# A minibinder for an IS200-like transposase domain

The starting design is a helical minibinder of 80 residues, set against a transposase IS200-like domain-containing protein from Candidatus Raymondbacteria bacterium RIFOXYD12_FULL_49_13.

Target sequence: MIHYNIHSFENTKPFLITPLALMCCENLMKCHAEKKIVIHAFCLMPNHLHLCVDGVFEKTKSVVDRWKSFTTHESWKHGWKGKLWQERYLPKEINSEKGESEVMEYVLWNPERAGLVSIWKEWPYWAEPPYGKIGWRKTGEAVSGLAPIETKT

Starting binder: MSNKERFREALAAAGLDDQEVDDIIVIYFADDDAVDDEEIDRFAEEIADFVDNERVREILRAMAEGEISFREALRRLREQ

The predicted pose of the binder on its target:
């Protein structure tokens, strides 16, 4: 398993803008659904992304780099200006079953640990795509991939 | 006290917040055998010697944010 910690440019908080945060999350789900990358779990915080993926470093990094570029361009449609993401980031390879479990738990609990919510599942911007668990979608909602986003801009 | 706990205390004393410390500890020690215990001890001592040092804090934050590896962080600290 590979963990990515990807910060916003200058640790700004672009993901407090609901349509921008949802665009980033929905595009990650699309990358997983199209089998460009196998995503185990992610959590989008106000100023960074924790992303756990399966695969080899070069292939997964290439997909993540393209996702960063695409979401930067799309962010301008939601009122963001300039760079969205910090340029440099290093993935961490996790090889033990215990380590993979602990890192995924840490990723999902991050909003609760940061005091953003009382219970981590109340945070909208998380997913476990292989299990169909999506924080901004209720259980039993449509399974057509990307759910309709009823956001007001 | 374990090397992991000693390292956590050193990071906190250097001025990292709880999330930055947790990013380093949980991710870096995910595979417990990935880092030499002697290297951890030396890293913790080097951090402790430079409490409230802005350059040390910048190096540690770069590691917590995933910009550099533990070995690169250690290399930069040794260049002090």
């Amino acid at each position: 398993m590979i963990h990515y910690n990807i910060h916003s440019f200058e640790n700004t908080k672009p993901f407090l803008i609901t349509p921008l945060a949802l665009m980033c999350c929905e595009n990650l789900m699309k990358c997983h659904a199209e089998k460009k990358i196998v995503i185990h779990a992610f959590c989008l915080m106000p100023n960074h992304l924790h992303l756990c993926v399966d695969g080899v470093f070069e292939k997964t990094k290439s997909v993540v780099d393209r996702w960063k570029s695409f979401t930067t361009h799309e962010s301008w449609k939601h009122g963001w200006k300039g760079k969205l993401w910090q340029e440099r980031y290093l993935p961490k390879e996790i090889n033990s079953e215990k380590g993979e479990s602990e890192v995924m738990e840490y990723v999902l609990w991050n909003p609760e640990r940061a005091g953003l919510v009382s219970i981590w599942k109340e945070w909208p911007y998380w997913a476990e795509p292989p299990y169909g668990k999506i924080g901004w979608r209720k259980t039993g909602e449509a399974v057509s991939g990307l759910a309709p986003i009823e956001t007001k801009t | 006290m374990s090397n992991k706990e000693r390292f956590r205390e050193a990071l906190a004393a250097a001025g990292l917040d709880d999330q930055e410390v947790d990013d380093i500890i949980v991710i870096y020690f995910a595979d417990d055998d990935a880092v030499d215990d002697e290297e951890i001890d030396r890293f913790a001592e080097e951090i402790a010697d430079f409490v409230d040092n802005e350059r040390v804090r910048e190096i540690l934050r770069a590691m917590a944010e995933g910009e550099i590896s533990f070995r690169e962080a250690l290399r930069r600290l040794r260049e002090q």

On the binder's helix 2, Asp22, Asp23 and Val26 gather around target Tyr106, while Ile27 lies against target His3 and Lys92. In the next loop, Ala30 and Asp31 meet the target around Ile94. Binder residues 64 to 67 reach target Asn5, His7, Asn11, Gln86 and Leu90.

All structures and binding effects here are computed, and would need confirming by experiment. Each mutant is built on, and compared with, the best design so far, called the incumbent.

## Helix 2 and the loop after it

Y28Q+D31E+F50Y is predicted to reduce affinity. In the incumbent, Asp31 hydrogen-bonds to target Ser96 and the backbone of Asn95 and Ser96, Tyr28 grazes target Lys92, and Phe50 has no steady partner. The mutant cannot be placed reliably, so its contacts offer no explanation.

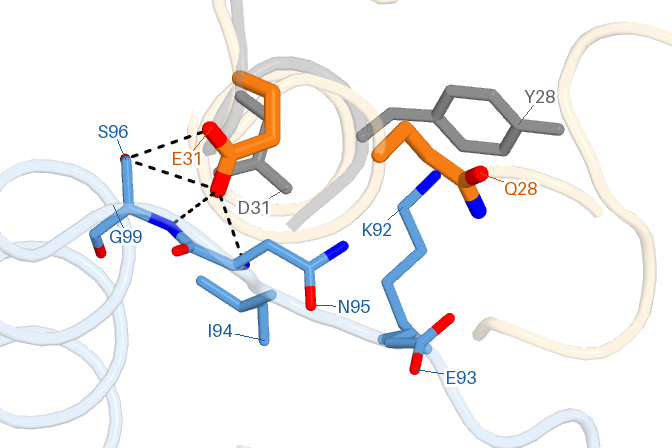
D31E and Y28Q near target Lys92, Asn95 and Ser96, with old side chains gray, new ones orange and target residues blue. Only one of the repeated predictions is pictured each time, with dashes for its possible hydrogen bonds; some don't hold up in repeat predictions, and the text doesn't count them.

With Q19R+D23L+E67Q, the binder is expected to hold the target more loosely. Binder Asp23 and Glu67 hydrogen-bond to target Tyr106 and Gln86 respectively, whereas Gln19 only skims the surface. The new pose is uncertain, but leucine's side chain cannot hydrogen-bond, which may contribute.

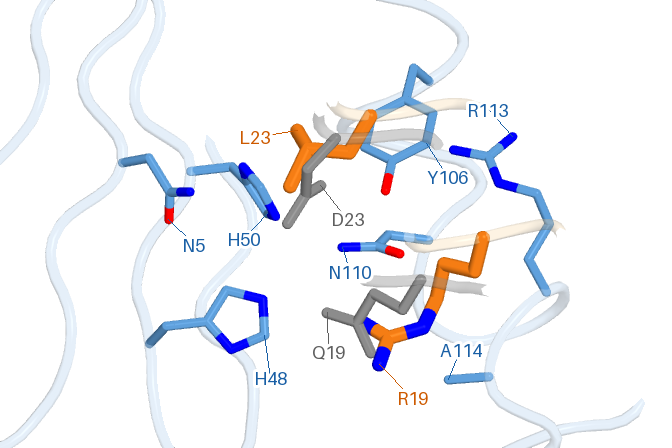
Q19R and D23L beside target His48, Tyr106 and Asn110.

By the model's reckoning, D23E+E67Y is a weaker binder than the incumbent. The same bonds to target Tyr106 and Gln86 are at stake, and again no dependable pose emerges. Keeping the charge at binder position 23 is not enough here, though either the longer acid or the bulky tyrosine could be responsible.

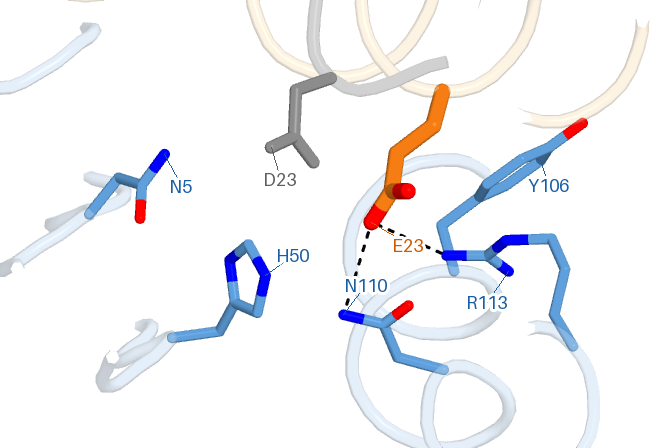
D23E among target His50, Tyr106 and Arg113.

I27E+D31L is computed to lower affinity. It puts a charge where binder Ile27 rests on target His3 and Lys92, and removes the carboxylate facing target Asn95 and Ser96. Both swaps plausibly mismatch their surroundings, although the mutant's placement is too uncertain to show it.

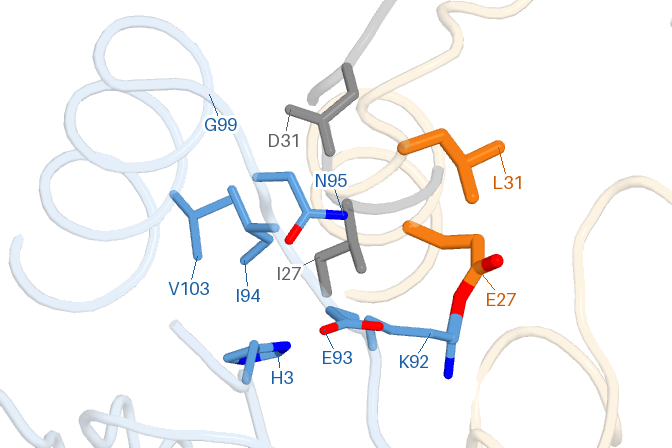
I27E and D31L near target His3, Lys92, Ile94 and Asn95.

V26T+D31E+D36T binds far more tightly in the prediction and becomes the incumbent. Binder Thr26 keeps valine's contact with target Tyr106 but lets go of Val103. Glu31 preserves the hydrogen bonds to target Asn95 and Ser96, and position 36 has no steady contact before or after.

The whole binder also shifts. Its Glu20 now touches and hydrogen-bonds to target His7, and its Asp23 bonds to target His48. Meanwhile binder Asp22, Ala30 and Ala64 give up their holds on target Tyr106, Ile94 and Asn5 respectively. The gain may come from this reseating, which cannot be assigned to one edit.

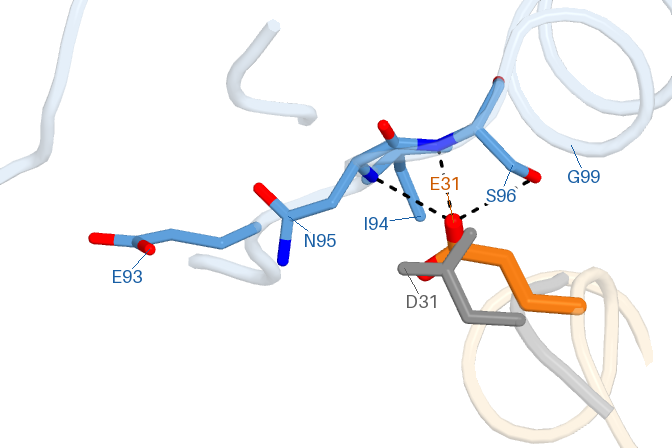
D31E beside target Ile94, Asn95 and Ser96.

## Helix 3 and the contacts along helix 2

The model makes D22N+F50L a far weaker binder. In the shifted pose, binder Phe50 nestles against target His7, Tyr89 and Leu90, with a backbone hydrogen bond to Gln86. Leu50 merely brushes that glutamine. Binder Asn22 gains a backbone hydrogen bond to target Tyr106, so the lost aromatic packing seems the likelier cause.

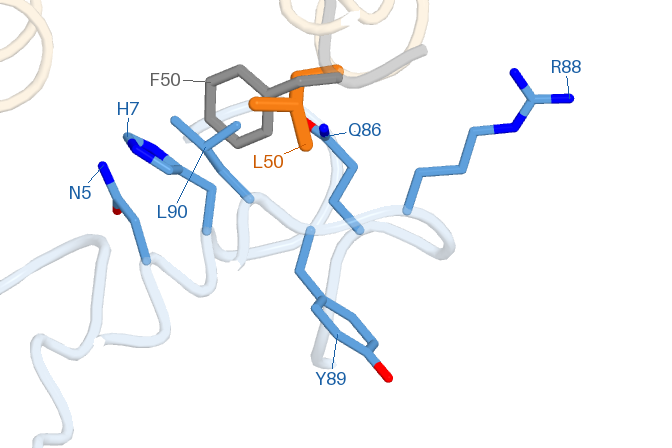
F50L near target His7, Gln86, Tyr89 and Leu90.

E31R+R61K is a change predicted to cost affinity. Binder Arg31 forfeits glutamate's hydrogen bonds to target Asn95 and Ser96 and brings a positive charge near target Lys92. Position 61 stays off the interface, which points to the charge reversal. A new contact between binder Asp32 and target Lys98 apparently does not compensate.

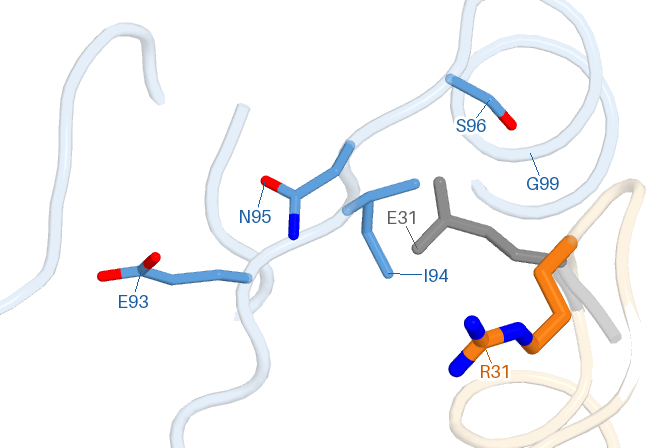
E31R beside target Ile94, Asn95 and Ser96.

With F50Y+V51I, modelled binding is tighter, and both edits are carried forward. Binder Tyr50 keeps a ring against target Tyr89 and Leu90 while trading His7 and Gln86 for Arg88. Ile51 lightly touches the same arginine, where valine had no steady contact. Better packing around target Arg88 may outweigh the loss of binder Glu20's hydrogen bond to target His7. Like D31E, F50Y was also in the first, losing mutant, so a group's result need not apply to each member.

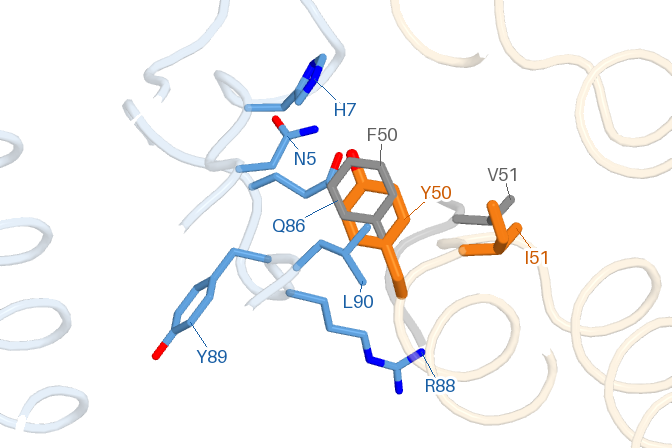
F50Y and V51I near target Arg88, Tyr89 and Leu90.

T26G+A30N+I47V comes out of the calculation far weaker than the incumbent. It removes the binder side chain resting on target Tyr106, shortens the one on Leu90, and enlarges the alanine near target Gly99, Glu102 and Val103. Glycine may also loosen helix 2, but without a trustworthy pose the cause remains open.

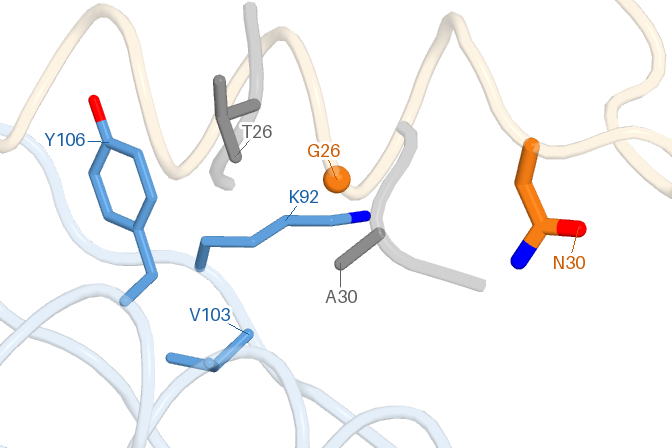
A30N and T26G laid onto the earlier design's pose, near target Lys92, Val103 and Tyr106.

E20Y+R57T is expected to reduce affinity. Binder Tyr20 lies on target His7 as glutamate did, and Thr57 removes a positive charge close to target Arg88. Binder Tyr50 and Asp52 even gain contacts with target Pro91 and Gln86 respectively. The contacts do not explain this loss.

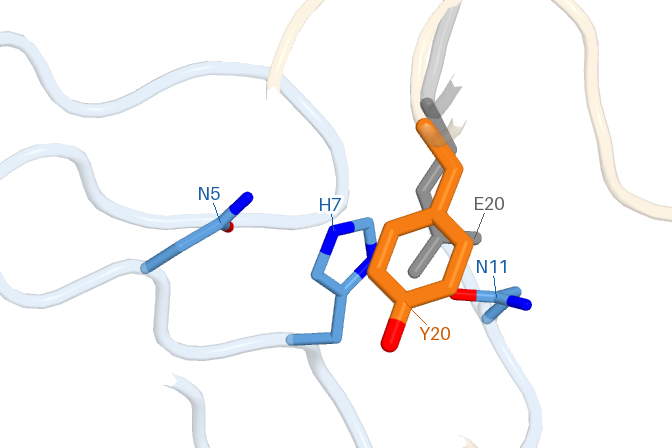
E20Y beside target Asn5, His7 and Asn11.

Q19E+E65R is predicted to bind more tightly and takes over as incumbent. Binder Glu19 loses glutamine's hydrogen bond to target Asn110, and position 65 has no steady partner as either residue. The gains lie elsewhere: binder Asp52 forms a salt bridge with target Arg88, and Glu31 settles against target Ser96. The benefit may therefore be indirect.

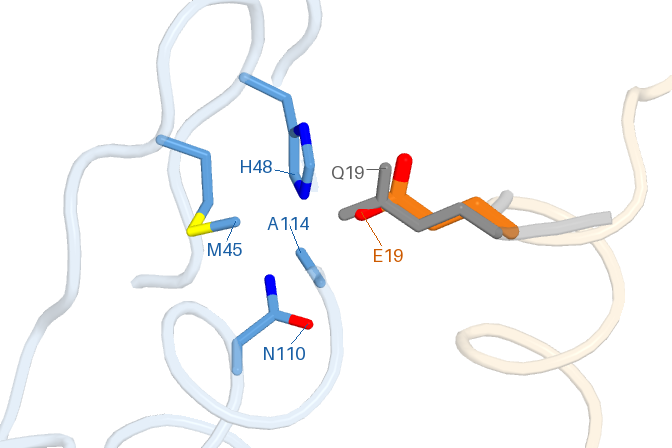
Q19E near target Met45, His48, Asn110 and Ala114.

## Facing target Arg88 to Lys92

By the model's estimate, E46Q+D52E is a far weaker binder. Binder Glu52 loses aspartate's salt bridge to target Arg88, and Gln46 loses a glancing contact with target Lys92. Binder Phe43 also leaves that lysine, and Ala30 drops its backbone hydrogen bond to target Lys98. Removing an acid near a lysine might matter, but the disturbance is widespread.

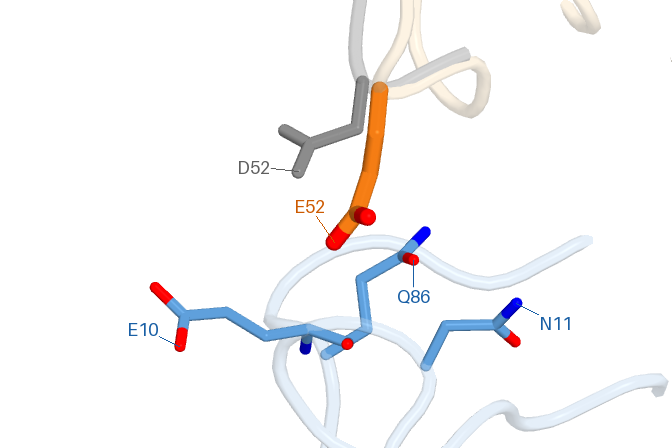
D52E near target Glu10, Asn11 and Gln86, with the old binder laid onto the new pose.

Y28Q+A64G sharply reduces computed affinity. In this incumbent, Tyr28 lies across target Leu90 and Lys92. Gln28 replaces that packing with a backbone hydrogen bond to the lysine, and binder Gly64 gains one to target Asn5. These seem poor substitutes for a ring, especially as binder Ala30 and Glu31 lose contacts too.

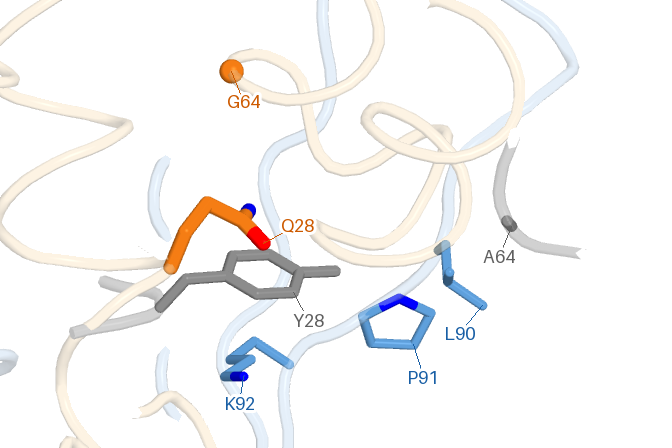
Y28Q and A64G, with target Leu90, Pro91 and Lys92.

With Y28Q+A34K, predicted binding is far looser. Binder Ala34 has no steady target contact to lose, while the ring on target Leu90 and Lys92 is again removed. The pose is unresolved, but the recurring losses cast suspicion on Y28Q.

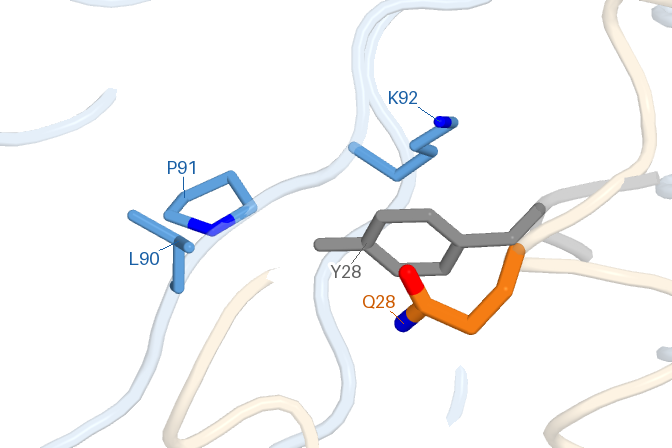
Y28Q beside target Leu90, Pro91 and Lys92.

The model rates F43Q+D52E a weaker binder than the incumbent. Binder Gln43 hardly reaches target Lys92, which phenylalanine leaned on. Glu52 exchanges the salt bridge for packing against target Gln86 and Arg88 and hydrogen bonds to the backbone of Glu87 and Arg88, while binder Tyr50 slips off that arginine. Either edit could account for the loss.

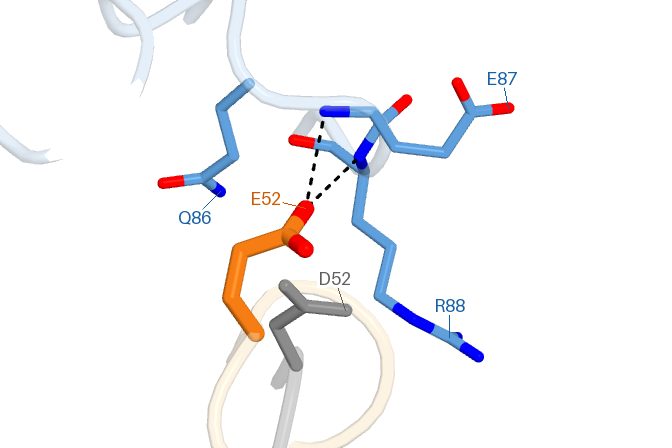
D52E beside target Gln86, Glu87 and Arg88.

D52E+A64G is predicted to be roughly affinity-neutral, and the incumbent stays. Binder Glu52 rests against target Gln86 and Arg88 without the salt bridge, and position 64 has no steady contact either way. Unless the edits offset each other, the bridge is dispensable. That suggests E46Q, F43Q and Y28Q drive the losses seen when they accompany these edits.

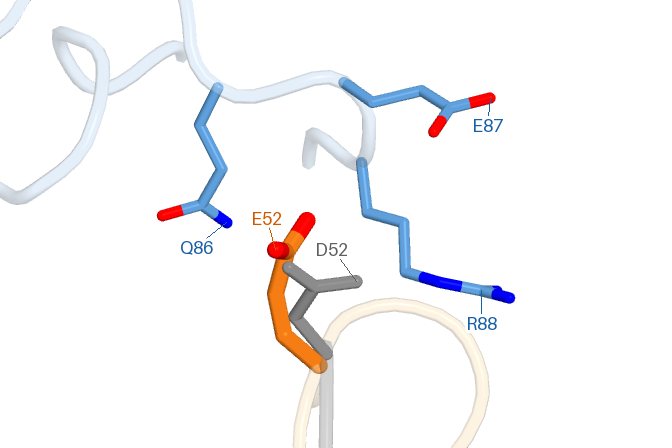
D52E with target Gln86, Glu87 and Arg88.

F43Q+E46Q+D52E binds more loosely in the model. Binder Gln43 and Gln46 both draw back from target Lys92, while Glu52 bonds to the backbone of target Arg88. A new salt bridge from binder Asp23 to target Arg113 does not rescue it. The loss is milder than with E46Q+D52E, so these effects do not simply add.

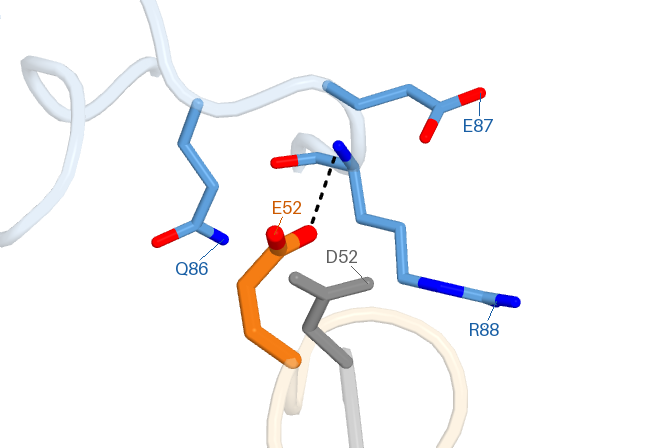
D52E near target Gln86, Glu87 and Arg88.

## The two ends of helix 2

Y28W+A30R is reckoned by the model to be a far weaker binder. Binder Trp28 still covers target Leu90 and Lys92, and Arg30 swaps alanine's backbone bond to target Lys98 for a salt bridge with Glu102. Next door, however, binder Glu31 loses its packing on target Ile94 and Asn95 and its bond to the Asn95 backbone. The new bridge may come at the price of unseating the loop.

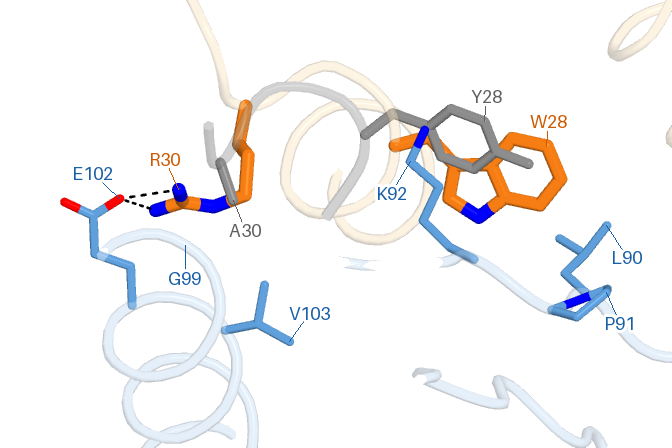
A30R and Y28W near target Leu90, Lys92 and Glu102.

E19Y+I47F brings a large drop in predicted affinity. Binder Tyr19 reaches target Arg113, as do Asp22 and Asp23 through new salt bridges. Yet Phe47 loses isoleucine's contact with target Leu90, and binder Ile24 and Ile27 come away from target Leu90 and Val103 respectively. Charge pairs at one end seem unable to replace this nonpolar packing.

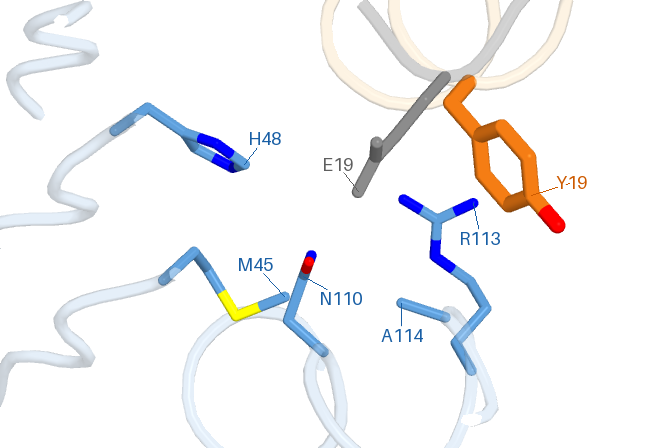
E19Y near target His48, Asn110 and Arg113.

## The whole interface

The best design overall carries Q19E+V26T+D31E+D36T+F50Y+V51I+E65R. It is predicted to bind far better than the start, and its interface is modelled with confidence.

Final binder: MSNKERFREALAAAGLDDEEVDDIITIYFAEDDAVTDEEIDRFAEEIADYIDNERVREILRAMARGEISFREALRRLREQ

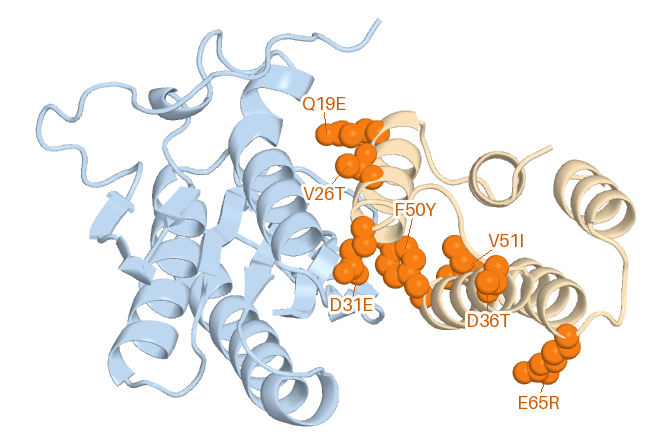
The final complex, with the target pale blue, the binder pale orange and side chains that differ from the start as orange spheres.

The predictions favor nonpolar and aromatic cover for the target strand bearing Leu90 and Lys92. Binder Ile24 and Ile47 meet the leucine, Ile27 and Phe43 meet the lysine, and Tyr28 spans both. An aromatic ring at binder position 50, tyrosine in the best design, extends this surface to target Arg88 and Tyr89.

Around that patch they favor polar anchors. Binder Asp23 hydrogen-bonds to target His50 and Tyr106, with the compact Thr26 also against that tyrosine. An acid at binder position 31, following the small Ala30, engages target Asn95 and Ser96. Binder Glu46 appears worth keeping despite its light contact, whereas Asp52's salt bridge looks optional.

The predictions disfavor mutants that strip the rings from binder positions 28, 43 or 50, put leucine or arginine at 31, or add bulk at 30 or 47. These preferences are inferred from edits made in groups, but they suggest that a new salt bridge is a poor trade for established packing on this target.